# A helical minibinder for Vibrio cholerae VC_A0539

A histidine on a helix of the target, UPF0312 protein VC_A0539 from Vibrio cholerae serotype O1, meets both helices of a 77-residue minibinder, touching an isoleucine on one and a tyrosine on the other. All structures here are generated by models, and all effects on binding are predicted from them rather than measured.

Target sequence: ADYVIDTKGAHASINFKVNHLGYSYIKGRFNKFDGEFSYDPANIAASSVVVNVDTRSLDSNHAERDKHIRSADFIDASKYSTATFKSTEVVDKGNGQLEVKGDLTLHGQTKPIVINAEFIGAGQDPWGGQRSGFAGTTRLELKDFGIQVMGASSYVDMELHVEGVQK

Starting binder: SREEELRELRAMLAVLIEMRREQVRKIKAREALVEARGGPPSEEDRAAMAYYEGAIGALFHMIFSIYDLIDQVEKRQ

Co-folded model of the target and the binder:
Amino acid sequence: ADYVIDTKGAHASINFKVNHLGYSYIKGRFNKFDGEFSYDPANIAASSVVVNVDTRSLDSNHAERDKHIRSADFIDASKYSTATFKSTEVVDKGNGQLEVKGDLTLHGQTKPIVINAEFIGAGQDPWGGQRSGFAGTTRLELKDFGIQVMGASSYVDMELHVEGVQK
Amino acid sequence: SREEELRELRAMLAVLIEMRREQVRKIKAREALVEARGGPPSEEDRAAMAYYEGAIGALFHMIFSIYDLIDQVEKRQ
């Protein structure tokens, strides 16, 4: 079945965290994104997803810091206003666990990544629509995308939550 | 005063940001020279790049600690 990601109900979120000083994290999110997915519980390998993120929507609850992260020093959001993930392979790991392999375009670079995903549940909403929900995590090596953050080993942990409404 | 503290923190922030930008420029310049030569980076190239990367990381942590201090000062009564 084909789904549109529901961003209006606040059940979908794209979150990140970056290690700071080895004992804390800077956390934020991207407030604007859209996407669609296809999920077939009888044939999980036929599933797919596409997500588009407005990188200008970055929000870590600190306006001066957010302006700096959006600048050319980091993600350069005015030049690269969209990040896009397109799945290439979905692997059933059992017990509602999936590996979603795909291409992430970020900061003008396209690289393969793997999202570790979990099926949360499905059901009918009060208006007769059918919904499916997923959570996911991935770690991005920012140097692969030409983004210098913390020197030799720079990564960000992503936490994703999506709920789709069946078309 | 709070205003004086913020002014000092933002001045320090500006210096640290420019220092970090300089280290990023140095690593990119070295990478370009290595690519133009066509071979793998030499031991000297790798040592220089490792130094710049370490500086970039330390400066990142200092910069983002200053943002924490600014936030704390602005929230002070």

That histidine is H68. Around it the target offers polar H62, E64, R65 and D73, and a nonpolar patch that includes I26, I69 and F74. The site extends to two further loops, carrying H20 and L21, and Q148 to A152. Each mutant is made from the best design so far and compared with it.

1. The first mutant combines I17L, E53A and Y67H. Binder I17 rests on target H68, E53 forms a salt bridge with target K143, and Y67 lies against target H62, E64, R65 and H68, hydrogen bonding to both histidines. The mutant ranks far worse than the start. It has no reliable modelled pose, and with three contact residues changed, no single substitution can be blamed.

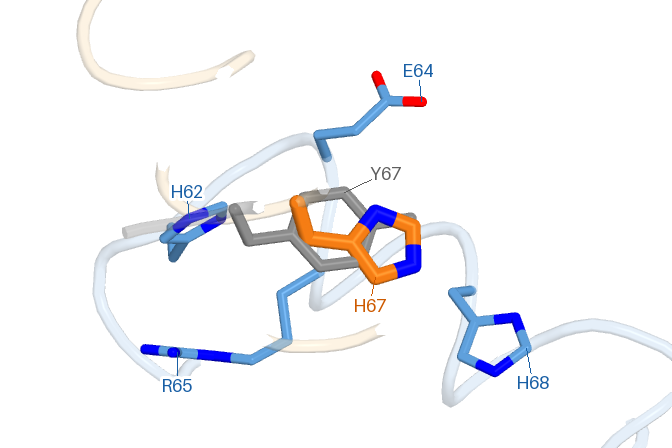
Y67H beside target H62, E64, R65 and H68, with the old side chain gray, the new one orange and target residues blue. Each close-up shows one of several predicted models, with close polar atoms joined by dashes; the text goes by what most predictions agree on, which may be fewer bonds.

2. G57A, A58S and S65T all lie on the binder's second helix. G57 grazes target M150 and G151, A58 has no steady partner, and S65 hydrogen bonds to target H20. The set is predicted to be tolerated, without gain, and is not kept. A57 now leans on target M150 and I56 reaches target Q148, while T65 preserves the hydrogen bond, as expected of another hydroxyl side chain.

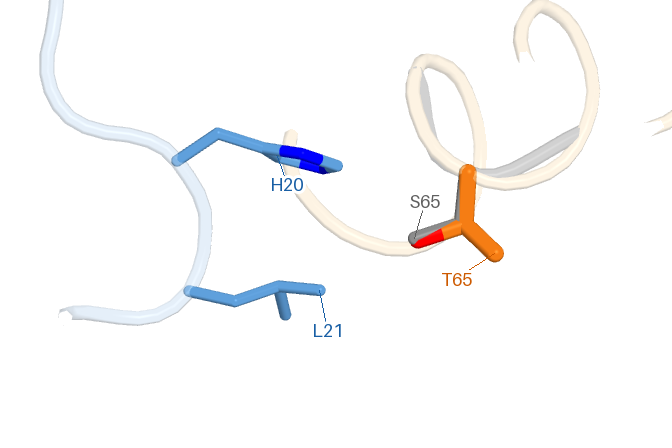
S65T with target H20 and L21.

3. Next come R20Y, I56L and Y67E. Binder R20 lies on target F74 and hydrogen bonds to the backbone of Q148 and V149; I56 touches target G151, and Y67 adjoins target H68. This mutant scores far below the start and cannot be placed with confidence. Losing arginine's hydrogen bond donors may matter, as may bringing a carboxylate near target E64.

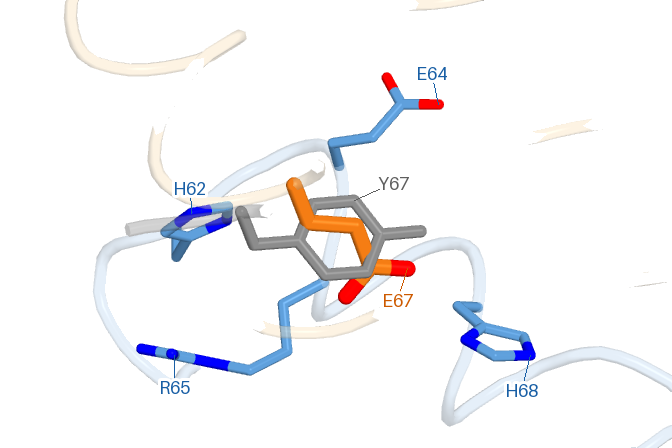
Y67E with target H62, E64, R65 and H68.

4. I17H, G57D and D71H alter residues that touch, respectively, target H68, the M150 loop (lightly) and H62. Together they are predicted to be severely damaging. No dependable pose emerges. A charged aspartate may fit poorly where glycine approaches the loop, but either histidine could also contribute.

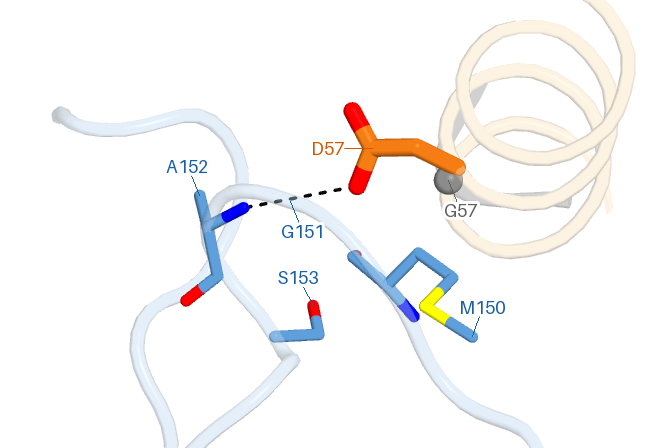
G57D with target M150, G151, A152 and S153.

5. E43P, A58S and L69Q replace second-helix residues that have no lasting contact with the target. The mutant ranks better, and all three substitutions are carried forward. The new residues also stay clear of the target, so contacts do not explain the gain.

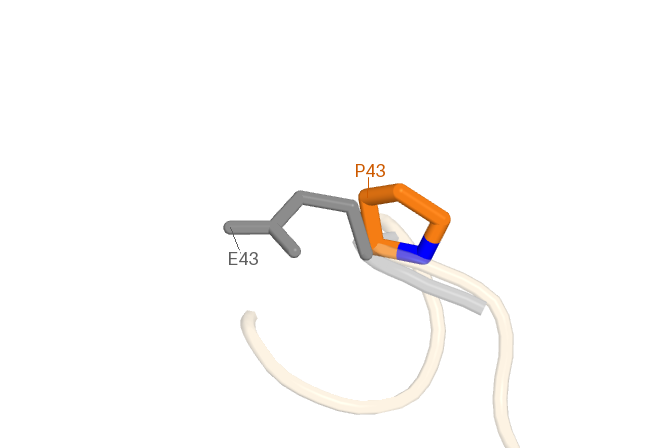
E43P, with no target residue near enough to draw.

6. E53R reverses the charge of a residue that pairs with target K143 and touches A152, while I63A shortens one that brushes target H68. The pair scores below the best design so far. R53 lies against target M150 without the salt bridge, and the contacts of binder F60 with target V18 and binder D71 with target H62 disappear. Repulsion from K143 is plausible, though I63A may share the cost.

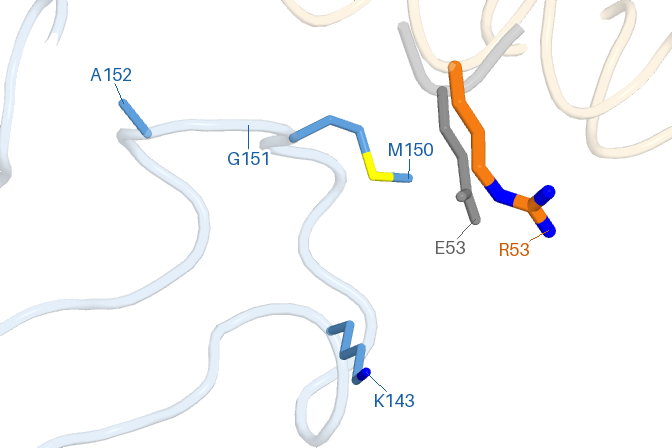
E53R with target K143, M150, G151 and A152.

7. This mutant carries I17Q, F60E and Y67A. Binder I17 and Y67 both meet target H68, and F60 sits among target V18, F74, V149 and M150. It ranks far worse, with no convincing placement. Removing two aromatic rings and offering a charge to a nonpolar patch probably leaves too little to hold the binder there.

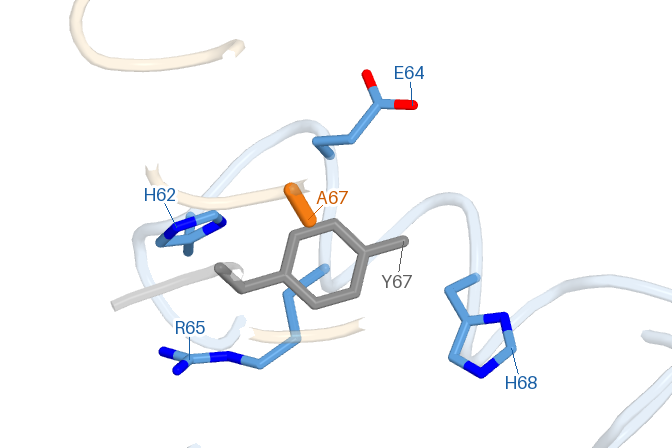
Y67A with target H62, E64, R65 and H68.

8. R20H, I63N and Y67S change the arginine on target F74 and two neighbours of target H68, one glancing and one close. The combination is predicted to be highly damaging. Its pose is uncertain, but histidine likely lacks the arginine's reach, and serine cannot cover the surface that tyrosine does.

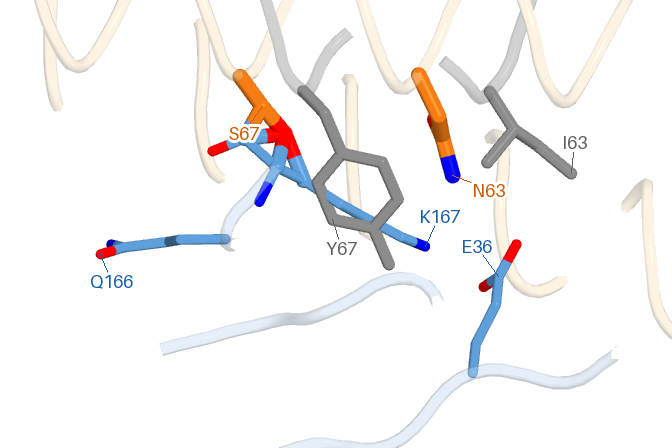
Y67S and I63N, with the old binder laid onto the new pose, near target E36, Q166 and K167.

9. I17S and R21K are tried with F64Q. Binder I17 contacts target H68, R21 pairs with target D73, and F64 nestles among target I26, R65, I69 and F74. The result scores far below the best design so far, and its position is unresolved. A polar amide seems ill suited to the largely nonpolar seat of F64, although its effect is not isolated.

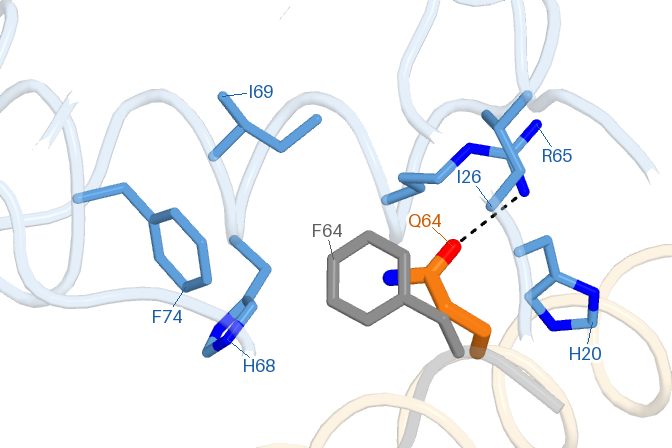
F64Q with target H20, I26, R65, H68, I69 and F74.

10. R10Y, I17S and S65Y act on a salt bridge to target E64, a contact with target H68 and a hydrogen bond to target H20, in that order. The mutant ranks far worse. No trustworthy pose is found; lost charge at 10, lost nonpolar surface at 17 and added bulk at 65 are all possible causes.

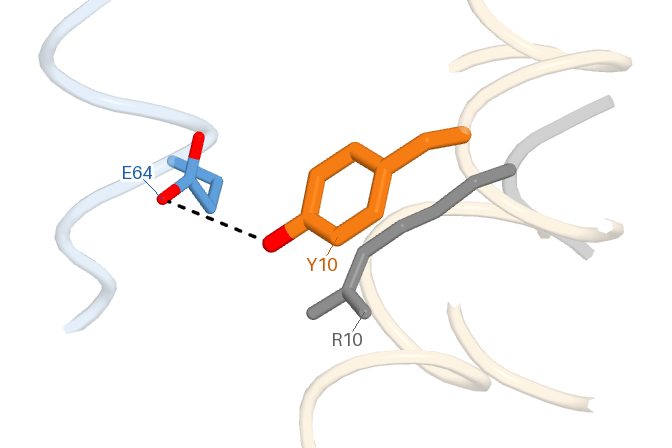
R10Y with target E64.

11. R2K and I27Y change residues without steady target contacts, and G57A adds a methyl group where glycine skims target M150 and G151. The mutant scores slightly above the best design so far and replaces it. Y27 and A57 both press on M150, while the E53 salt bridge, the F60 contact with target V18 and an H61 hydrogen bond to the backbone of target L21 are lost. Enclosing the methionine may just outweigh these losses, though G57A brings no evident gain in mutant 2.

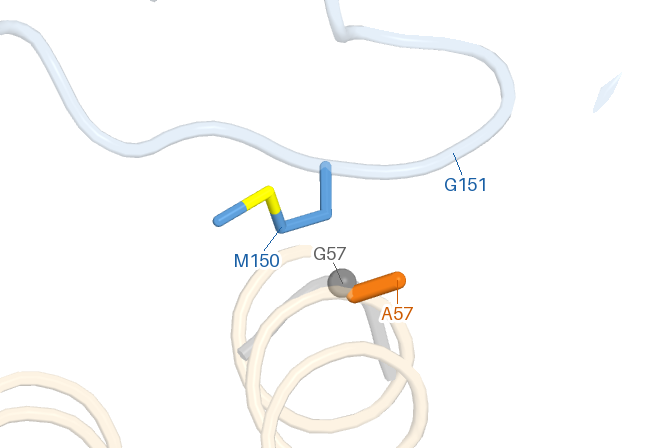
G57A with target M150 and G151.

12. E44D, S65T and D71E each add or remove one carbon. E44 has no regular partner, S65 now only grazes target H20 and L21, and D71 touches target H62. The ranking is essentially unchanged, and the substitutions are not retained. T65 hydrogen bonds to H20 and E71 stays on H62, suggesting that these positions accept small changes that preserve their chemistry.

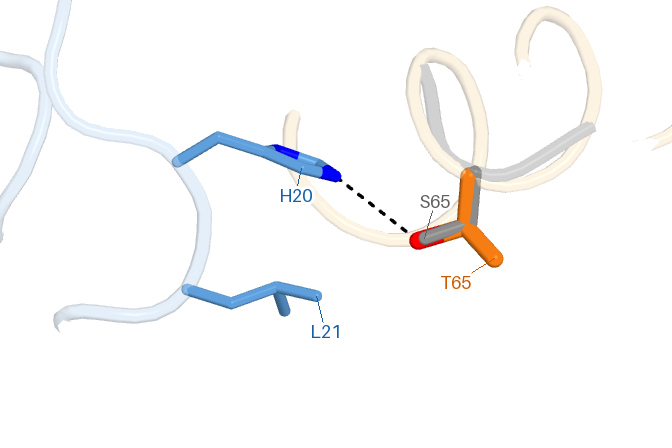
S65T beside target H20 and L21.

13. R20H, F60L and Y67W follow. Binder R20 engages target F74 and the Q148 backbone, F60 covers target F74, V149 and S153, and Y67 spans target H62 and H68. The prediction is that they are very damaging, and no firm pose results. Leucine is still nonpolar and tryptophan still aromatic, so shape may matter, unless R20H accounts for the loss.

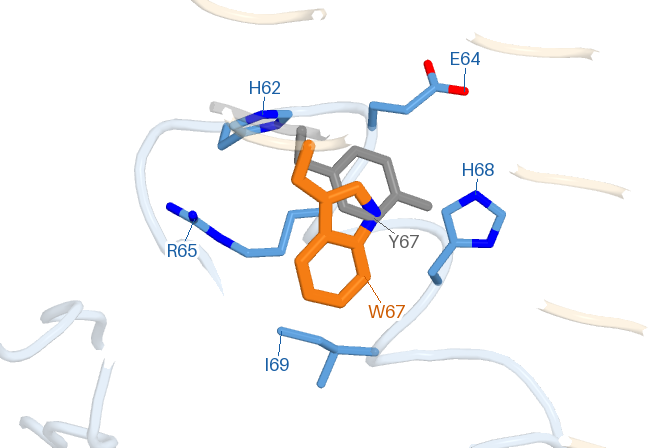
Y67W with target H62, E64, R65, H68 and I69.

14. R10W and Y67Q replace two residues that meet target E64, while S65F enlarges one lying loosely by target H20 and L21. This mutant scores far below its parent. Its placement is unreliable, but the combined loss of a salt bridge and the tyrosine ring is a reasonable explanation.

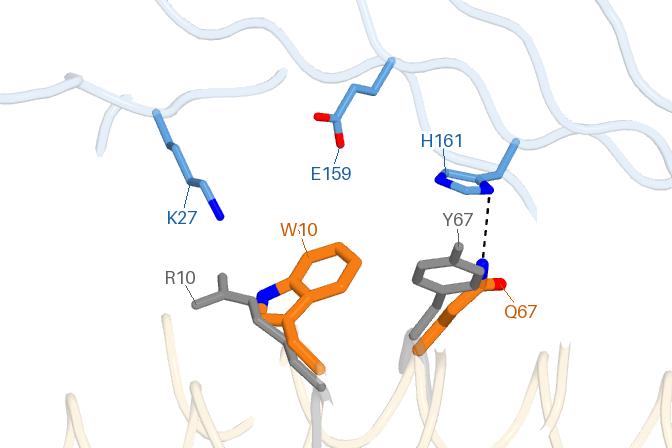
Y67Q and R10W, with the old binder laid onto the new pose, near target K27, E159 and H161.

15. M49I changes a residue with no stable target contact, and D71E lengthens the acid on target H62. The pair is predicted to be advantageous and is carried forward. I49 remains off the interface and E71 still touches H62, but target K143 gains a hydrogen bond from binder Y27 and recovers its salt bridge with E53. The benefit may therefore be indirect. D71E gives no evident gain in mutant 12, which hints at M49I without isolating it.

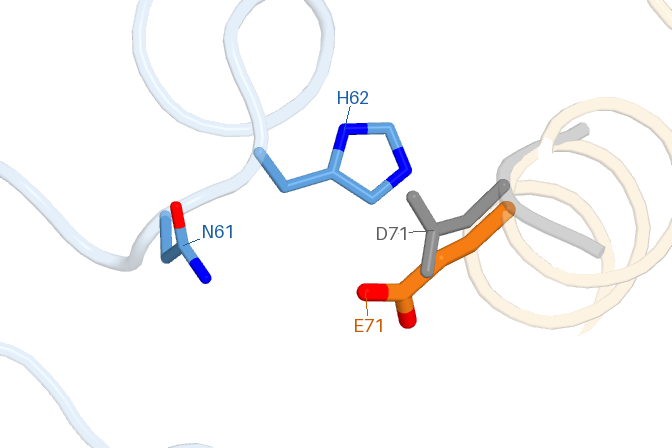
D71E with target N61 and H62.

16. M12E and E35R alter charges on the first helix, at positions without steady target partners. They are predicted to be tolerated, ranking about level, and are not adopted. Neither new residue engages the target. Binder H61 gains contact with target H20 and both bonds to target K143 vanish, suggesting that those bonds are not decisive.

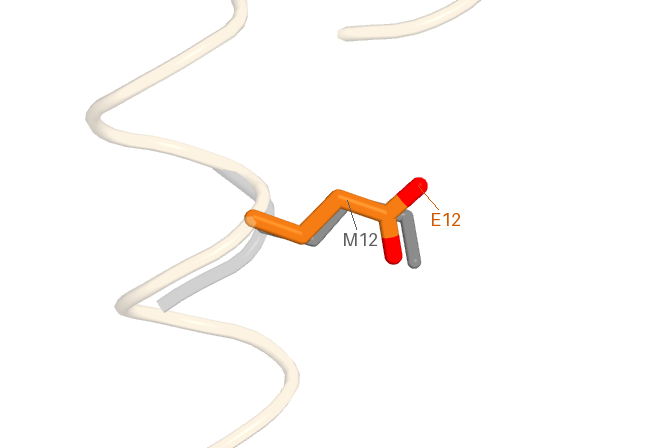
M12E, with no target residue close enough to show.

17. Y67E replaces the ring lying against target H62, E64, R65 and H68, and E71D restores the starting aspartate beside H62. The mutant ranks far worse. E67 keeps hydrogen bonds to both histidines but no longer packs against H62, while D71 still does; binder links to target K143 and Q148 are also lost. Since aspartate serves at 71 in earlier designs, Y67E is the likelier cause, perhaps because it trades a broad ring for a negative charge next to target E64.

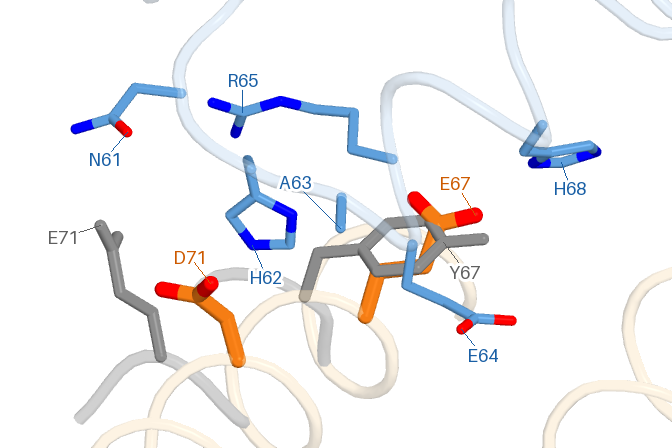
Y67E and E71D with target N61, H62, A63, E64, R65 and H68.

18. Y27A removes a ring that covers target M150 and hydrogen bonds to K143, and H61N changes a residue resting on target L21. The pair scores below the best design so far. A27 loses both contacts and binder E53 leaves the same two partners, although N61 gains hydrogen bonds with target H20 and L21. The added polar contacts apparently fail to make up for uncovering M150.

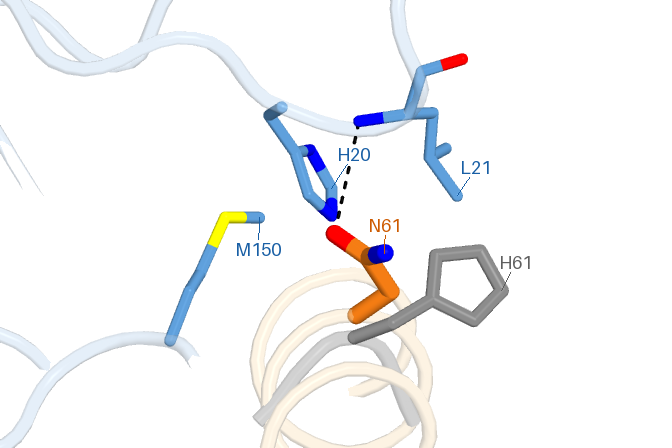
H61N with target H20, L21 and M150.

19. R10H and Y67A replace the arginine paired with target E64 and the tyrosine spanning target H62 and H68. They are predicted to be strongly damaging. H10 only brushes target E64 and K67, and A67 touches E64 alone. Binder I17 and R21 also stop packing against target H68 and D73, suggesting that the two replaced side chains help seat the wider interface.

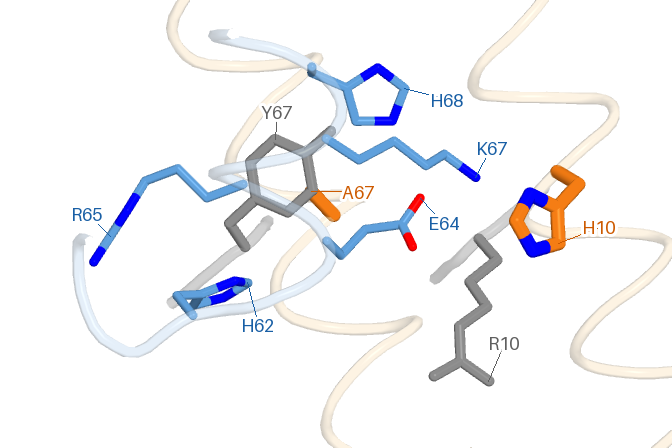
Y67A and R10H with target H62, E64, R65, K67 and H68.

The best design overall is mutant 15, which carries R2K, I27Y, E43P, M49I, G57A, A58S, L69Q and D71E. It ranks far better than the start, and its interface is predicted with confidence.

Final binder: SKEEELRELRAMLAVLIEMRREQVRKYKAREALVEARGGPPSPEDRAAIAYYEGAIASLFHMIFSIYDQIEQVEKRQ

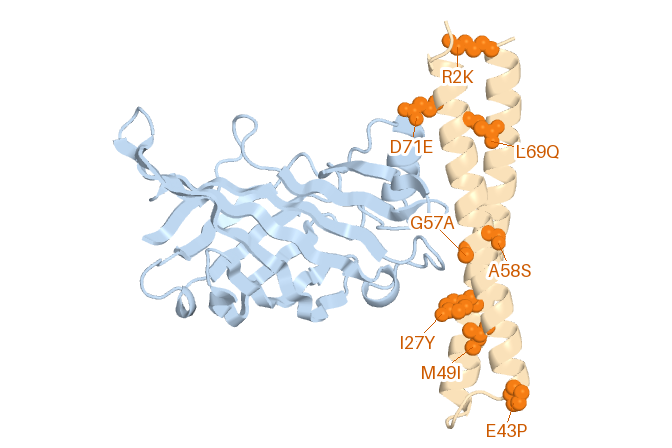
The final complex, with the target pale blue, the binder pale orange and side chains that differ from the start as orange spheres.

The predictions favor a binder with three aromatic residues along its second helix: F60 on target F74 and V149, F64 among target I26, I69 and F74, and Y67 across target H62, E64, R65 and H68. Every mutant lacking Y67 ranks far worse, even with another aromatic residue there, although each also carries other substitutions. The first helix supplies nonpolar I17 against target H68 and the long R20 reaching the target's Q148 backbone. Complementary charges surround this core, with binder R10, R21, E53 and D68 facing target E64, D73, K143 and R65, respectively.

Around target M150, the predictions more modestly favor tyrosine at binder position 27 and a small residue at 57. Serine or threonine suits 65, and either acid is accommodated at 71. Positions outside the interface also deserve attention, since some gains come without new contacts from the substituted residues. Judging from substitutions made in combination, the changes to avoid are acids at 57, 60 or 67, a positive charge at 53, polar residues at 17 or 64, bulky rings at 65, and loss of the arginines at 10 and 20.